A minibinder for a NifU-family FeS assembly protein

We start with a helical minibinder of 64 residues, which lays its first two helices against the target, a NifU-family SUF system FeS assembly protein from Coriobacteriia.

The target sequence: MASIYTAALMEHNAHPDYKYQMDEPTCTHDGVNPSCGDELTLSLRLRGDRIEEAAFTGHGCAVSQAAADMMADLVTGETVGEARRLSGLYLDMIKGRPLTDEERADLDEAAELESIARMPARVKCAELAWRTLEKLLDQQLEKA

The starting binder: GEEELYENFLAQIKAFKDPSDEEKEDLKELLRAMIKYIEENGDVSSPETQEFIEYLENKLKELQ

In silico complex, binder last:
């Protein structure tokens, strides 16, 4: 009944605030979804344990692009630990776990992608940015 | 601006290379959402906006 192309998703596709090439990032990581040809590069600027700035570039379907912009908005200014917690909540949601009202509030606009869990063909699109974030953060820990 | 919106939406449409029947239905849904978004948020009196809506409507017709 309800379309996955909500007003929020379309806004993040039309006017993504976090889609740009970051100057002097602390770290970058590529993400690829070979199934539908989604490609993105995620860049972070880290200051201590905080994500000072997040940005992405790339091309892909409307779901992956909006999820990336929503993800960047959500994690900017947060600690790495909080970003990992949010990633866990989001990925659980996409896998079909019902969220509590508090968890839904924590995910803000990204919670609107909950319906993707019922659309197996779109799950990888919705996950790409968040999986790329986890790979990037894991890479940073290995450098320590 | 509106030029950024048009470029972003066009890139989304181009991402559907040689779509399957299922992918064609998804593309139709996306095109309808694009038209709705522009009608609700764009300057619908603008000739450029009207031209882009017409383009999207023609793409919808092509997918019948």
């Amino acid at each position: 009944m309800a379309s996955i192309y909500t007003a929020a998703l379309m806004e993040h596709n039309a006017h993504p605030d976090y889609k740009y090439q970051m100057d002097e990032p602390t770290c970058t990581h590529d993400g690829v979804n070979p199934s539908c040809g989604d490609e993105l590069t995620l860049s972070l600027r880290l200051r201590g344990d905080r994500i000072e700035e997040a940005a992405f570039t790339g091309h892909g379907c409307a779901v992956s692009q909006a999820a990336a912009d929503m993800m960047a908005d959500l994690v900017t200014g947060e600690t790495v630990g909080e970003a990992r917690r949010l990633s866990g909540l989001y990925l659980d949601m996409i896998k079909g776990r019902p969220l509590t009202d508090e968890e839904r509030a924590d995910l803000d606009e990204a919670a609107e992608l909950e319906s993707i869990a019922r659309m197996p063909a779109r799950v990888k699109c919705a996950e790409l940015a968040w999986r790329t974030l986890e790979k990037l953060l894991d890479q940073q820990l290995e450098k320590a | 601006g509106e030029e950024e919106l048009y470029e972003n939406f066009l890139a989304q449409i181009k991402a559907f290379k040689d779509p399957s029947d299922e992918e064609k239905e998804d593309l139709k849904e996306l095109l309808r959402a694009m038209i709705k978004y522009i009608e609700e948020n764009g300057d619908v009196s603008s000739p450029e906006t009207q031209e882009f809506i017409e383009y999207l409507e023609n793409k919808l017709k092509e997918l019948q």

From binder helix 1, Phe9 rests on target Met10, Asn13 and Ala14, while Gln12 reaches toward target Ala62. From helix 2, Leu30, Ala33, Met34 and Tyr37 surround target Met10, and Asp26 pairs with target Arg122. Every structure and binding effect here is computed, not measured. Each variant edits the best binder so far, the parent.

1. We begin with p.Glu29Leu in helix 2, where glutamate hydrogen-bonds to target Ser3 and touches Tyr5. Carrying it, the binder forms a predicted interaction that matches the parent's. Leucine keeps only the Tyr5 contact, so the hydrogen bond seems dispensable.

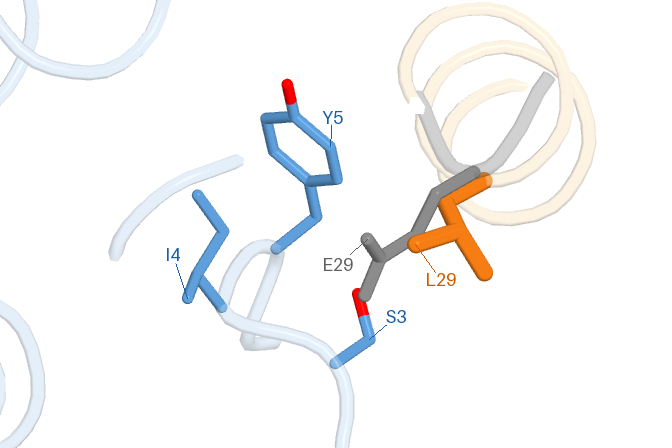
Edit p.Glu29Leu, old side chain gray and new orange, with target Ser3, Ile4 and Tyr5 in blue. Here and below, any dashes link polar atoms that lie close in one sampled model; the description keeps to bonds found in a majority of the models.

2. The edit p.Gln12Ser shortens a side chain that hydrogen-bonds to target Asn13 and the Gly60 and Ala62 backbones. In predicted binding, this is a step backward. Serine retains only the Ala62 bond and the binder shifts, probably because serine cannot span the site.

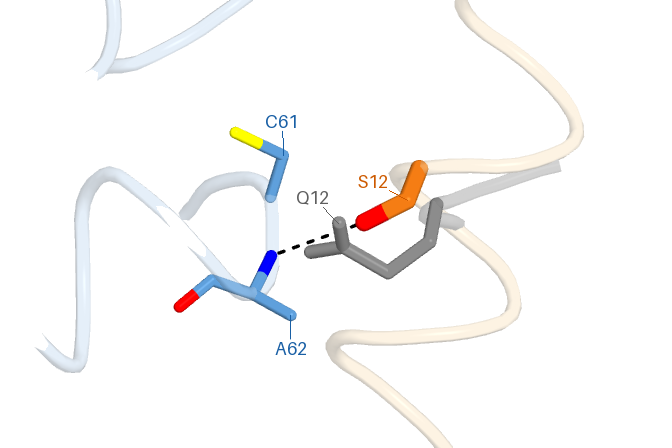
Edit p.Gln12Ser by target Cys61 and Ala62, with the parent overlaid on the new pose.

3. With p.Leu10Arg, at a helix 1 position lacking steady target contact, the complex is predicted to form more readily. Arginine has no steady partner either. Binder Tyr37 gains a hydrogen bond to target His15 while binder Asn8 loses its bonds, leaving the cause unclear. This becomes the parent.

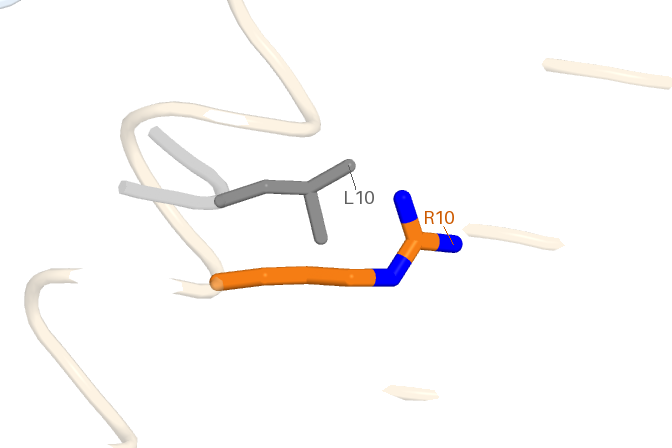
Edit p.Leu10Arg, with no target residue close enough to draw.

4. Next, p.Tyr37Trp replaces a ring that covers target Met10 and Ala14 and hydrogen-bonds to Glu11 and His15. Our model suggests that recognition is essentially unaffected. Tryptophan loses the His15 bond but keeps the Glu11 bond and most packing, apparently enough.

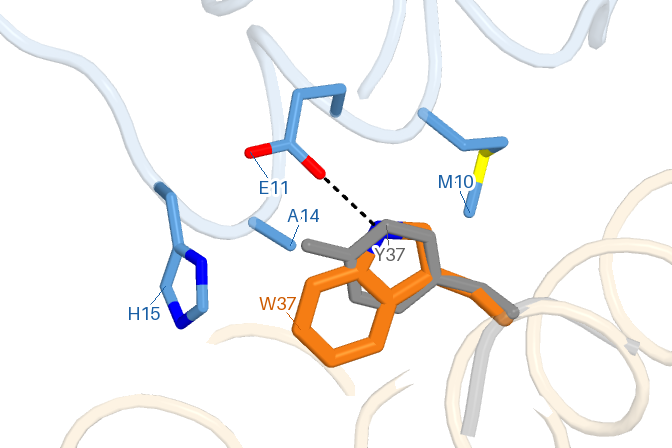
Edit p.Tyr37Trp against target Met10, Glu11, Ala14 and His15.

5. The edits p.Gln12Pro/p.Asp26Gln/p.Ala33Gln change partners of target Asn13, Arg122 and Met10, respectively. The predicted interaction is far weaker than the parent's, and no reliable placement emerges. Proline may disrupt helix 1, and Gln26 lacks the charge for a salt bridge, but we cannot separate the effects.

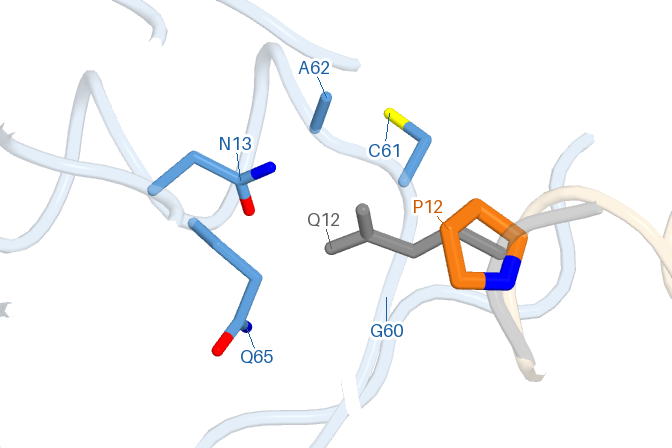
Edit p.Gln12Pro laid onto the parent's pose, near target Asn13, Gly60 and Ala62.

6. In p.Gln12Trp/p.Asp26Ile/p.Leu30Ile, the old residues engage target Asn13, Arg122 and Tyr5, respectively. For predicted binding, this is a large step backward. The binder sits differently, with Trp12 and Ile26 on target Met119 and Ile30 making little contact. Plausibly, the lost polar bonds help set its orientation.

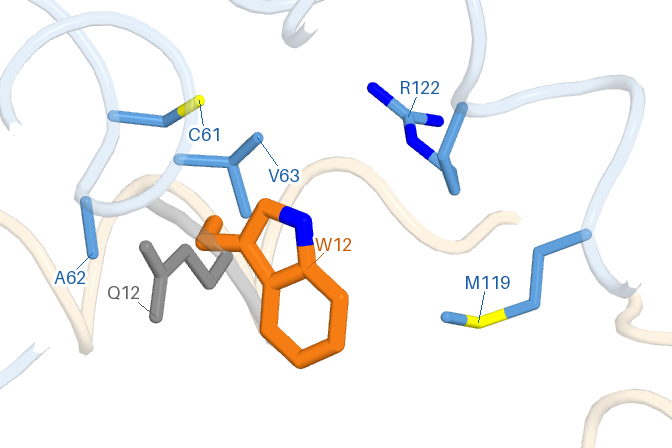
Edit p.Gln12Trp by target Cys61, Val63 and Met119, with the parent overlaid on the new pose.

7. The edits p.Glu29Gln/p.Tyr37Trp/p.Thr49Val alter neighbors of target Tyr5 and Glu11, plus a helix 3 residue outside the interface. The modelled complex forms about as readily. Gln29 lies against target Ser3 and Tyr5, and Trp37 still bonds to Glu11, so both seem adequate substitutes.

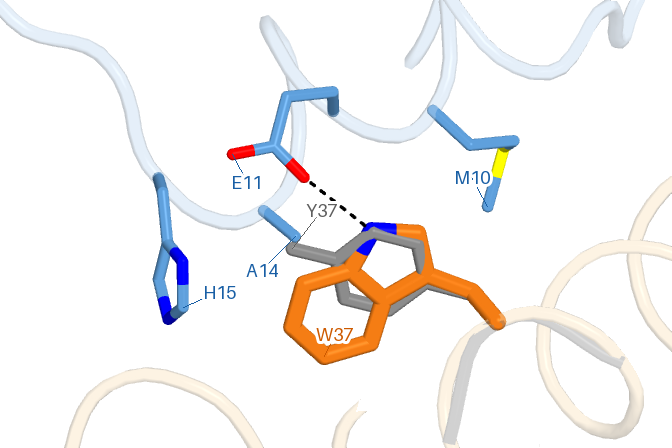
Edit p.Tyr37Trp beside target Met10, Glu11, Ala14 and His15.

8. Now take p.Gln12Leu/p.Phe16Leu/p.Leu30Ala. Gln12 bonds to target Asn13, loop residue Phe16 grazes target Arg122, and Leu30 covers target Tyr5 and Met10. Our model suggests little effect on recognition. The binder shifts, both new leucines meet Arg122, and binder Glu4 pairs with target Lys19, perhaps offsetting the lost bonds.

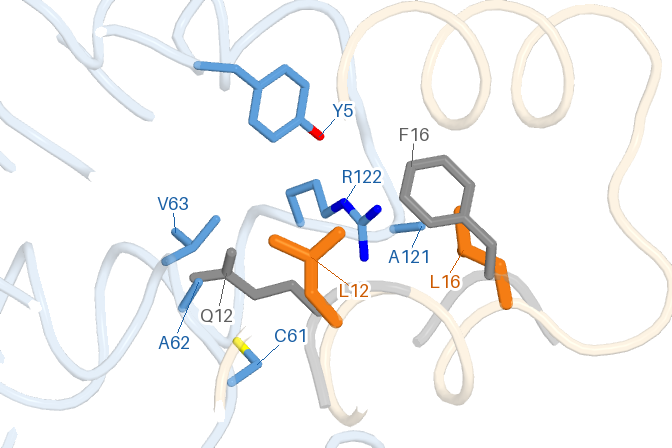
Edits p.Gln12Leu/p.Phe16Leu by target Tyr5, Ala62 and Arg122, with the parent overlaid on the new pose.

9. Carrying p.Met34Ile, at a position touching only target Met10, the binder is predicted to interact about as strongly as the parent. Isoleucine scarcely reaches Met10, and binder Leu30 loses that contact, suggesting some slack in this packing.

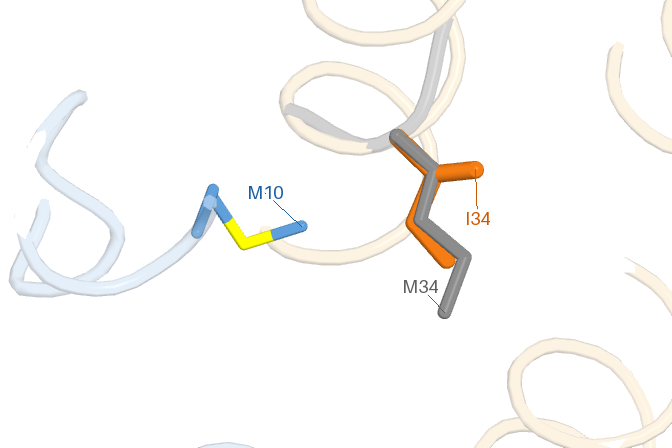
Edit p.Met34Ile beside target Met10.

10. The edits p.Gln12Phe/p.Glu29Val/p.Leu30Ile replace the partner of target Asn13 and two residues on target Tyr5. In predicted binding, this is a major setback. The binder shifts, Phe12 meets target Val63 and Arg122, and binder Asp26 releases Tyr5, which Ile30 only brushes. Loosening around Tyr5 may contribute.

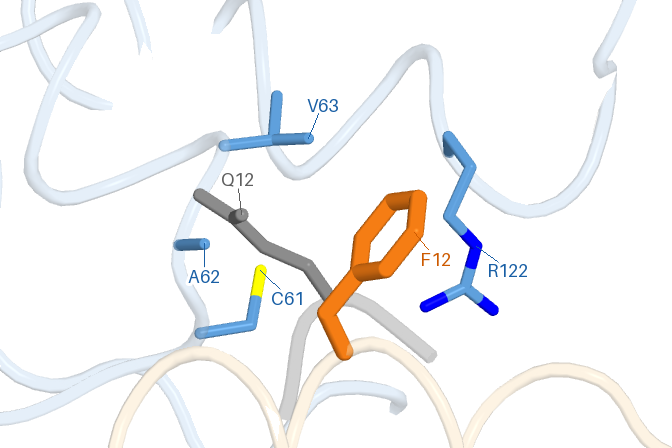
Edit p.Gln12Phe by target Val63 and Arg122, with the parent overlaid on the new pose.

11. With p.Leu5Asn/p.Asp26Glu/p.Tyr37Trp, we change partners of target Ala14, Arg122 and Glu11, respectively. The modelled complex forms far less readily. Asn5 trades Ala14 packing for a bond to target His15, and binder Gln12 loses its bond to target Gly60. Since Glu26 keeps its contacts and Trp37 alone is neutral, suspicion falls tentatively on losing the helix 1 leucine.

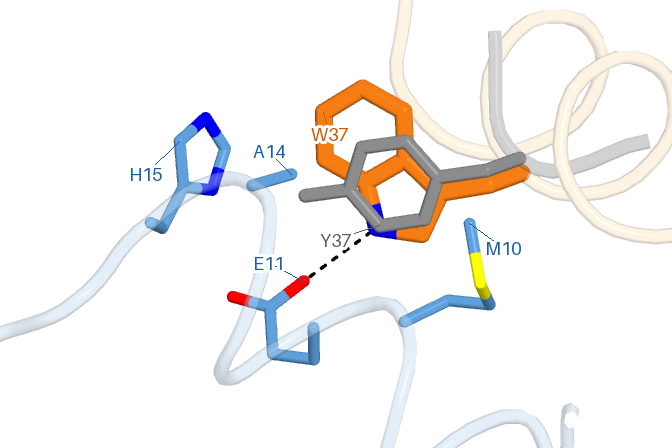
Edit p.Tyr37Trp with target Met10, Glu11, Ala14 and His15.

12. The edits p.Glu2Asp/p.Asn8Lys/p.Asp26Glu change two helix 1 residues without steady contacts, and the aspartate holding target Tyr5 and Arg122. Our model suggests enhanced recognition. Lys8 bonds to the backbone of target Asn13, despite the like charge of target Lys19 nearby. The longer Glu26 keeps its bonds and adds packing against target Met119 and Arg122. Either may help, and all three edits pass into the new parent.

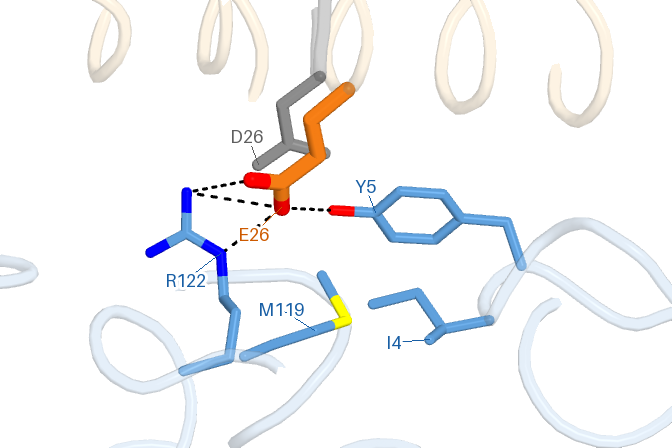
Edit p.Asp26Glu among target Ile4, Tyr5, Met119 and Arg122.

13. In p.Leu5His/p.Lys8Thr/p.Ala33Met, the old residues meet target Ala14, Asn13 and the Tyr5–Met10 patch, respectively. The predicted interaction is weaker than the parent's. Met33 adds target Thr6, but Thr8 loses the backbone bond and binder Gln12 releases target Gly60. The lost bonds may outweigh the added packing.

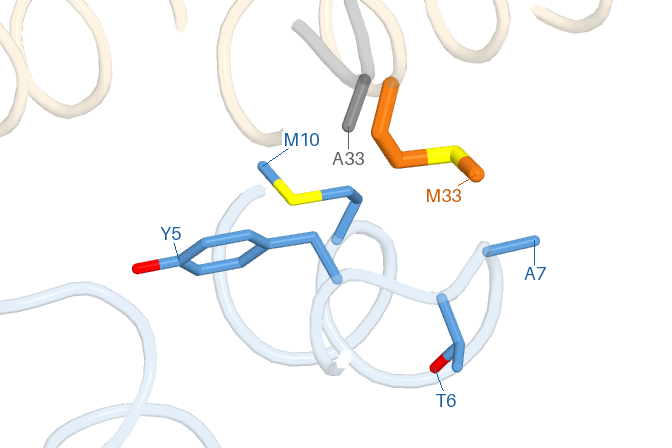
Edit p.Ala33Met near target Tyr5, Thr6 and Met10.

14. The edits p.Leu5Val/p.Leu30Met/p.Ala33Arg change one residue on target Ala14 and two on target Tyr5 and Met10. In predicted binding, this is a step backward. Arg33 bonds to the Tyr5 backbone, while Met30 leaves Met10. A bulky, charged residue may suit this hydrophobic patch poorly.

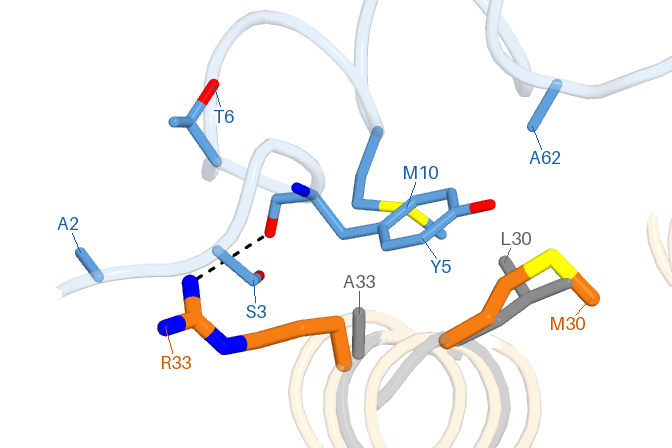
Edits p.Leu30Met/p.Ala33Arg near target Tyr5, Thr6 and Met10.

15. With p.Phe9Leu/p.Gln12Glu/p.Glu29Ser, we alter partners of target Met10, Gly60 and Ser3, respectively. The modelled complex forms far less readily. Ser29 bonds to Ser3, but Leu9 loses the ring's packing and Glu12 the Gly60 bond. Likely, leucine is too small and glutamate lacks the amide's hydrogen-bond donor, though neither is tested alone.

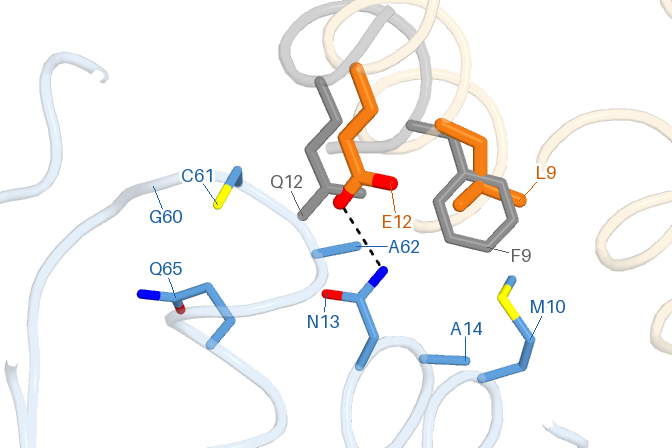
Edits p.Phe9Leu/p.Gln12Glu near target Met10, Asn13, Ala14 and Gly60.

16. The edit p.Phe16Trp enlarges a loop residue that skims target Tyr5 and Arg122. Our model suggests that recognition is about the same. Tryptophan stays equally peripheral, which probably explains why.

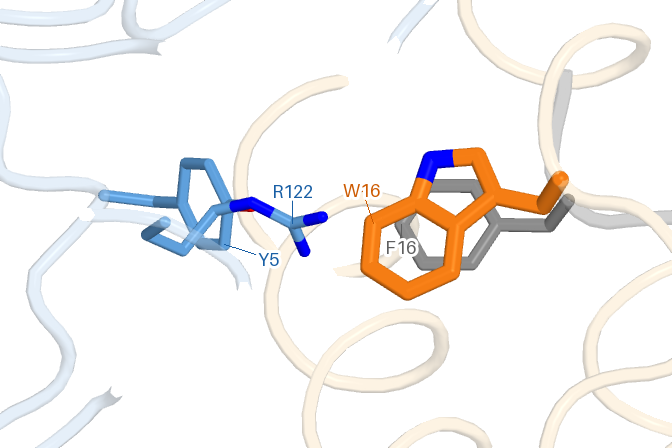
Edit p.Phe16Trp near target Tyr5 and Arg122.

17. The edits p.Lys8Gly/p.Gln12Tyr/p.Phe16Gln replace both hydrogen-bond partners of target Asn13, plus that same loop residue. The predicted interaction is far weaker than the parent's, and the binder's position is uncertain. Glycine may loosen helix 1, and tyrosine may not fit the glutamine's site.

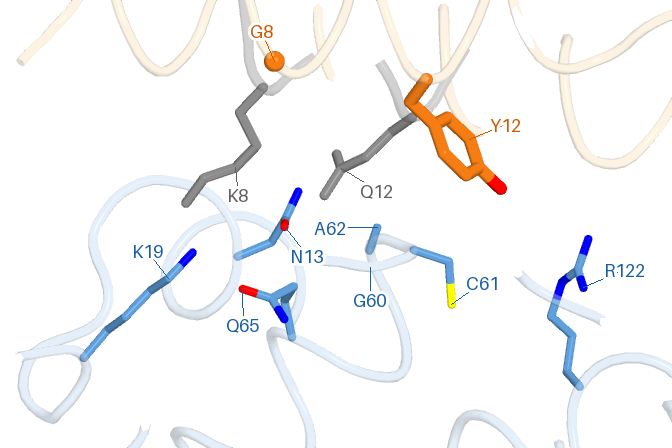
Edits p.Lys8Gly/p.Gln12Tyr laid onto the parent's pose, near target Asn13, Lys19 and Gly60.

18. The edits p.Glu7Gln/p.Tyr37Trp/p.Gln50Lys change the ring beside target Glu11 and His15, and two residues outside the interface. In predicted binding, this is neither gain nor loss. Trp37 again keeps the Glu11 bond and seems an adequate substitute, although binder Phe9 leaves target Met10.

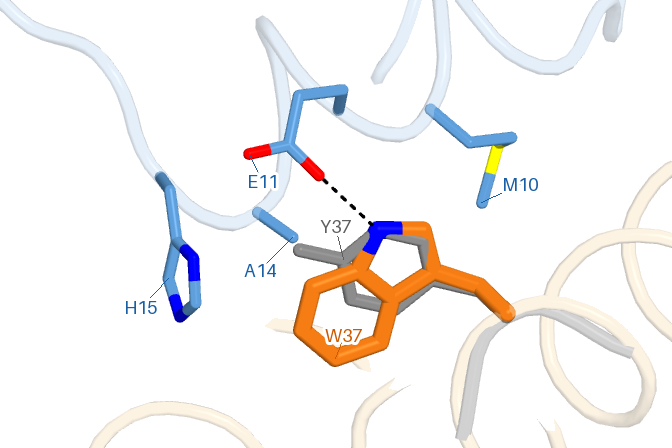
Edit p.Tyr37Trp facing target Met10, Glu11, Ala14 and His15.

The best design is variant 12, carrying p.Glu2Asp/p.Asn8Lys/p.Leu10Arg/p.Asp26Glu. It is predicted to bind better than the start, through a confidently modelled interface.

Its sequence: GDEELYEKFRAQIKAFKDPSDEEKEELKELLRAMIKYIEENGDVSSPETQEFIEYLENKLKELQ

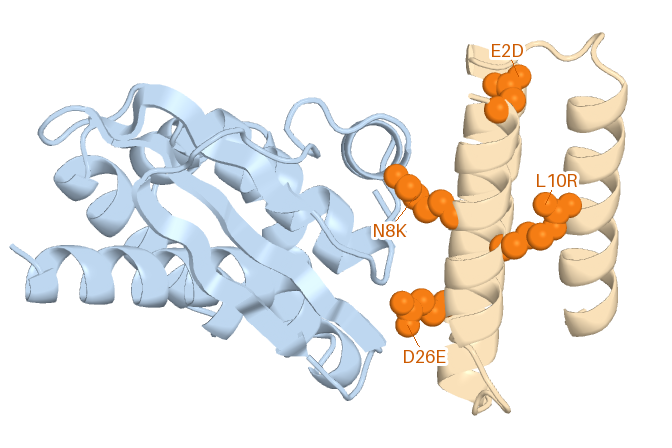
The final complex, target pale blue and binder pale orange, with changed side chains as orange spheres.

So what does this target want? The predictions favor a hydrophobic binder face of Leu5, Phe9, Leu30, Ala33 and Met34 over target Tyr5, Met10 and Ala14. Around it, they favor glutamine at binder position 12 to bridge target Asn13 and Gly60, an acid at 26 for target Tyr5 and Arg122, and tyrosine or tryptophan at 37 for target Glu11. Binder Glu26 and Lys8 are favored as a set with Asp2, and Arg10 helps without steady contact. Positions 16, 29 and 34 tolerate some change.

The predictions argue against replacing Gln12, where only leucine breaks even, with accompanying edits and a shifted pose. They also disfavor enlarging Ala33, replacing Leu5, shrinking Phe9 or removing the charge at 26, although those warnings rest on combined edits.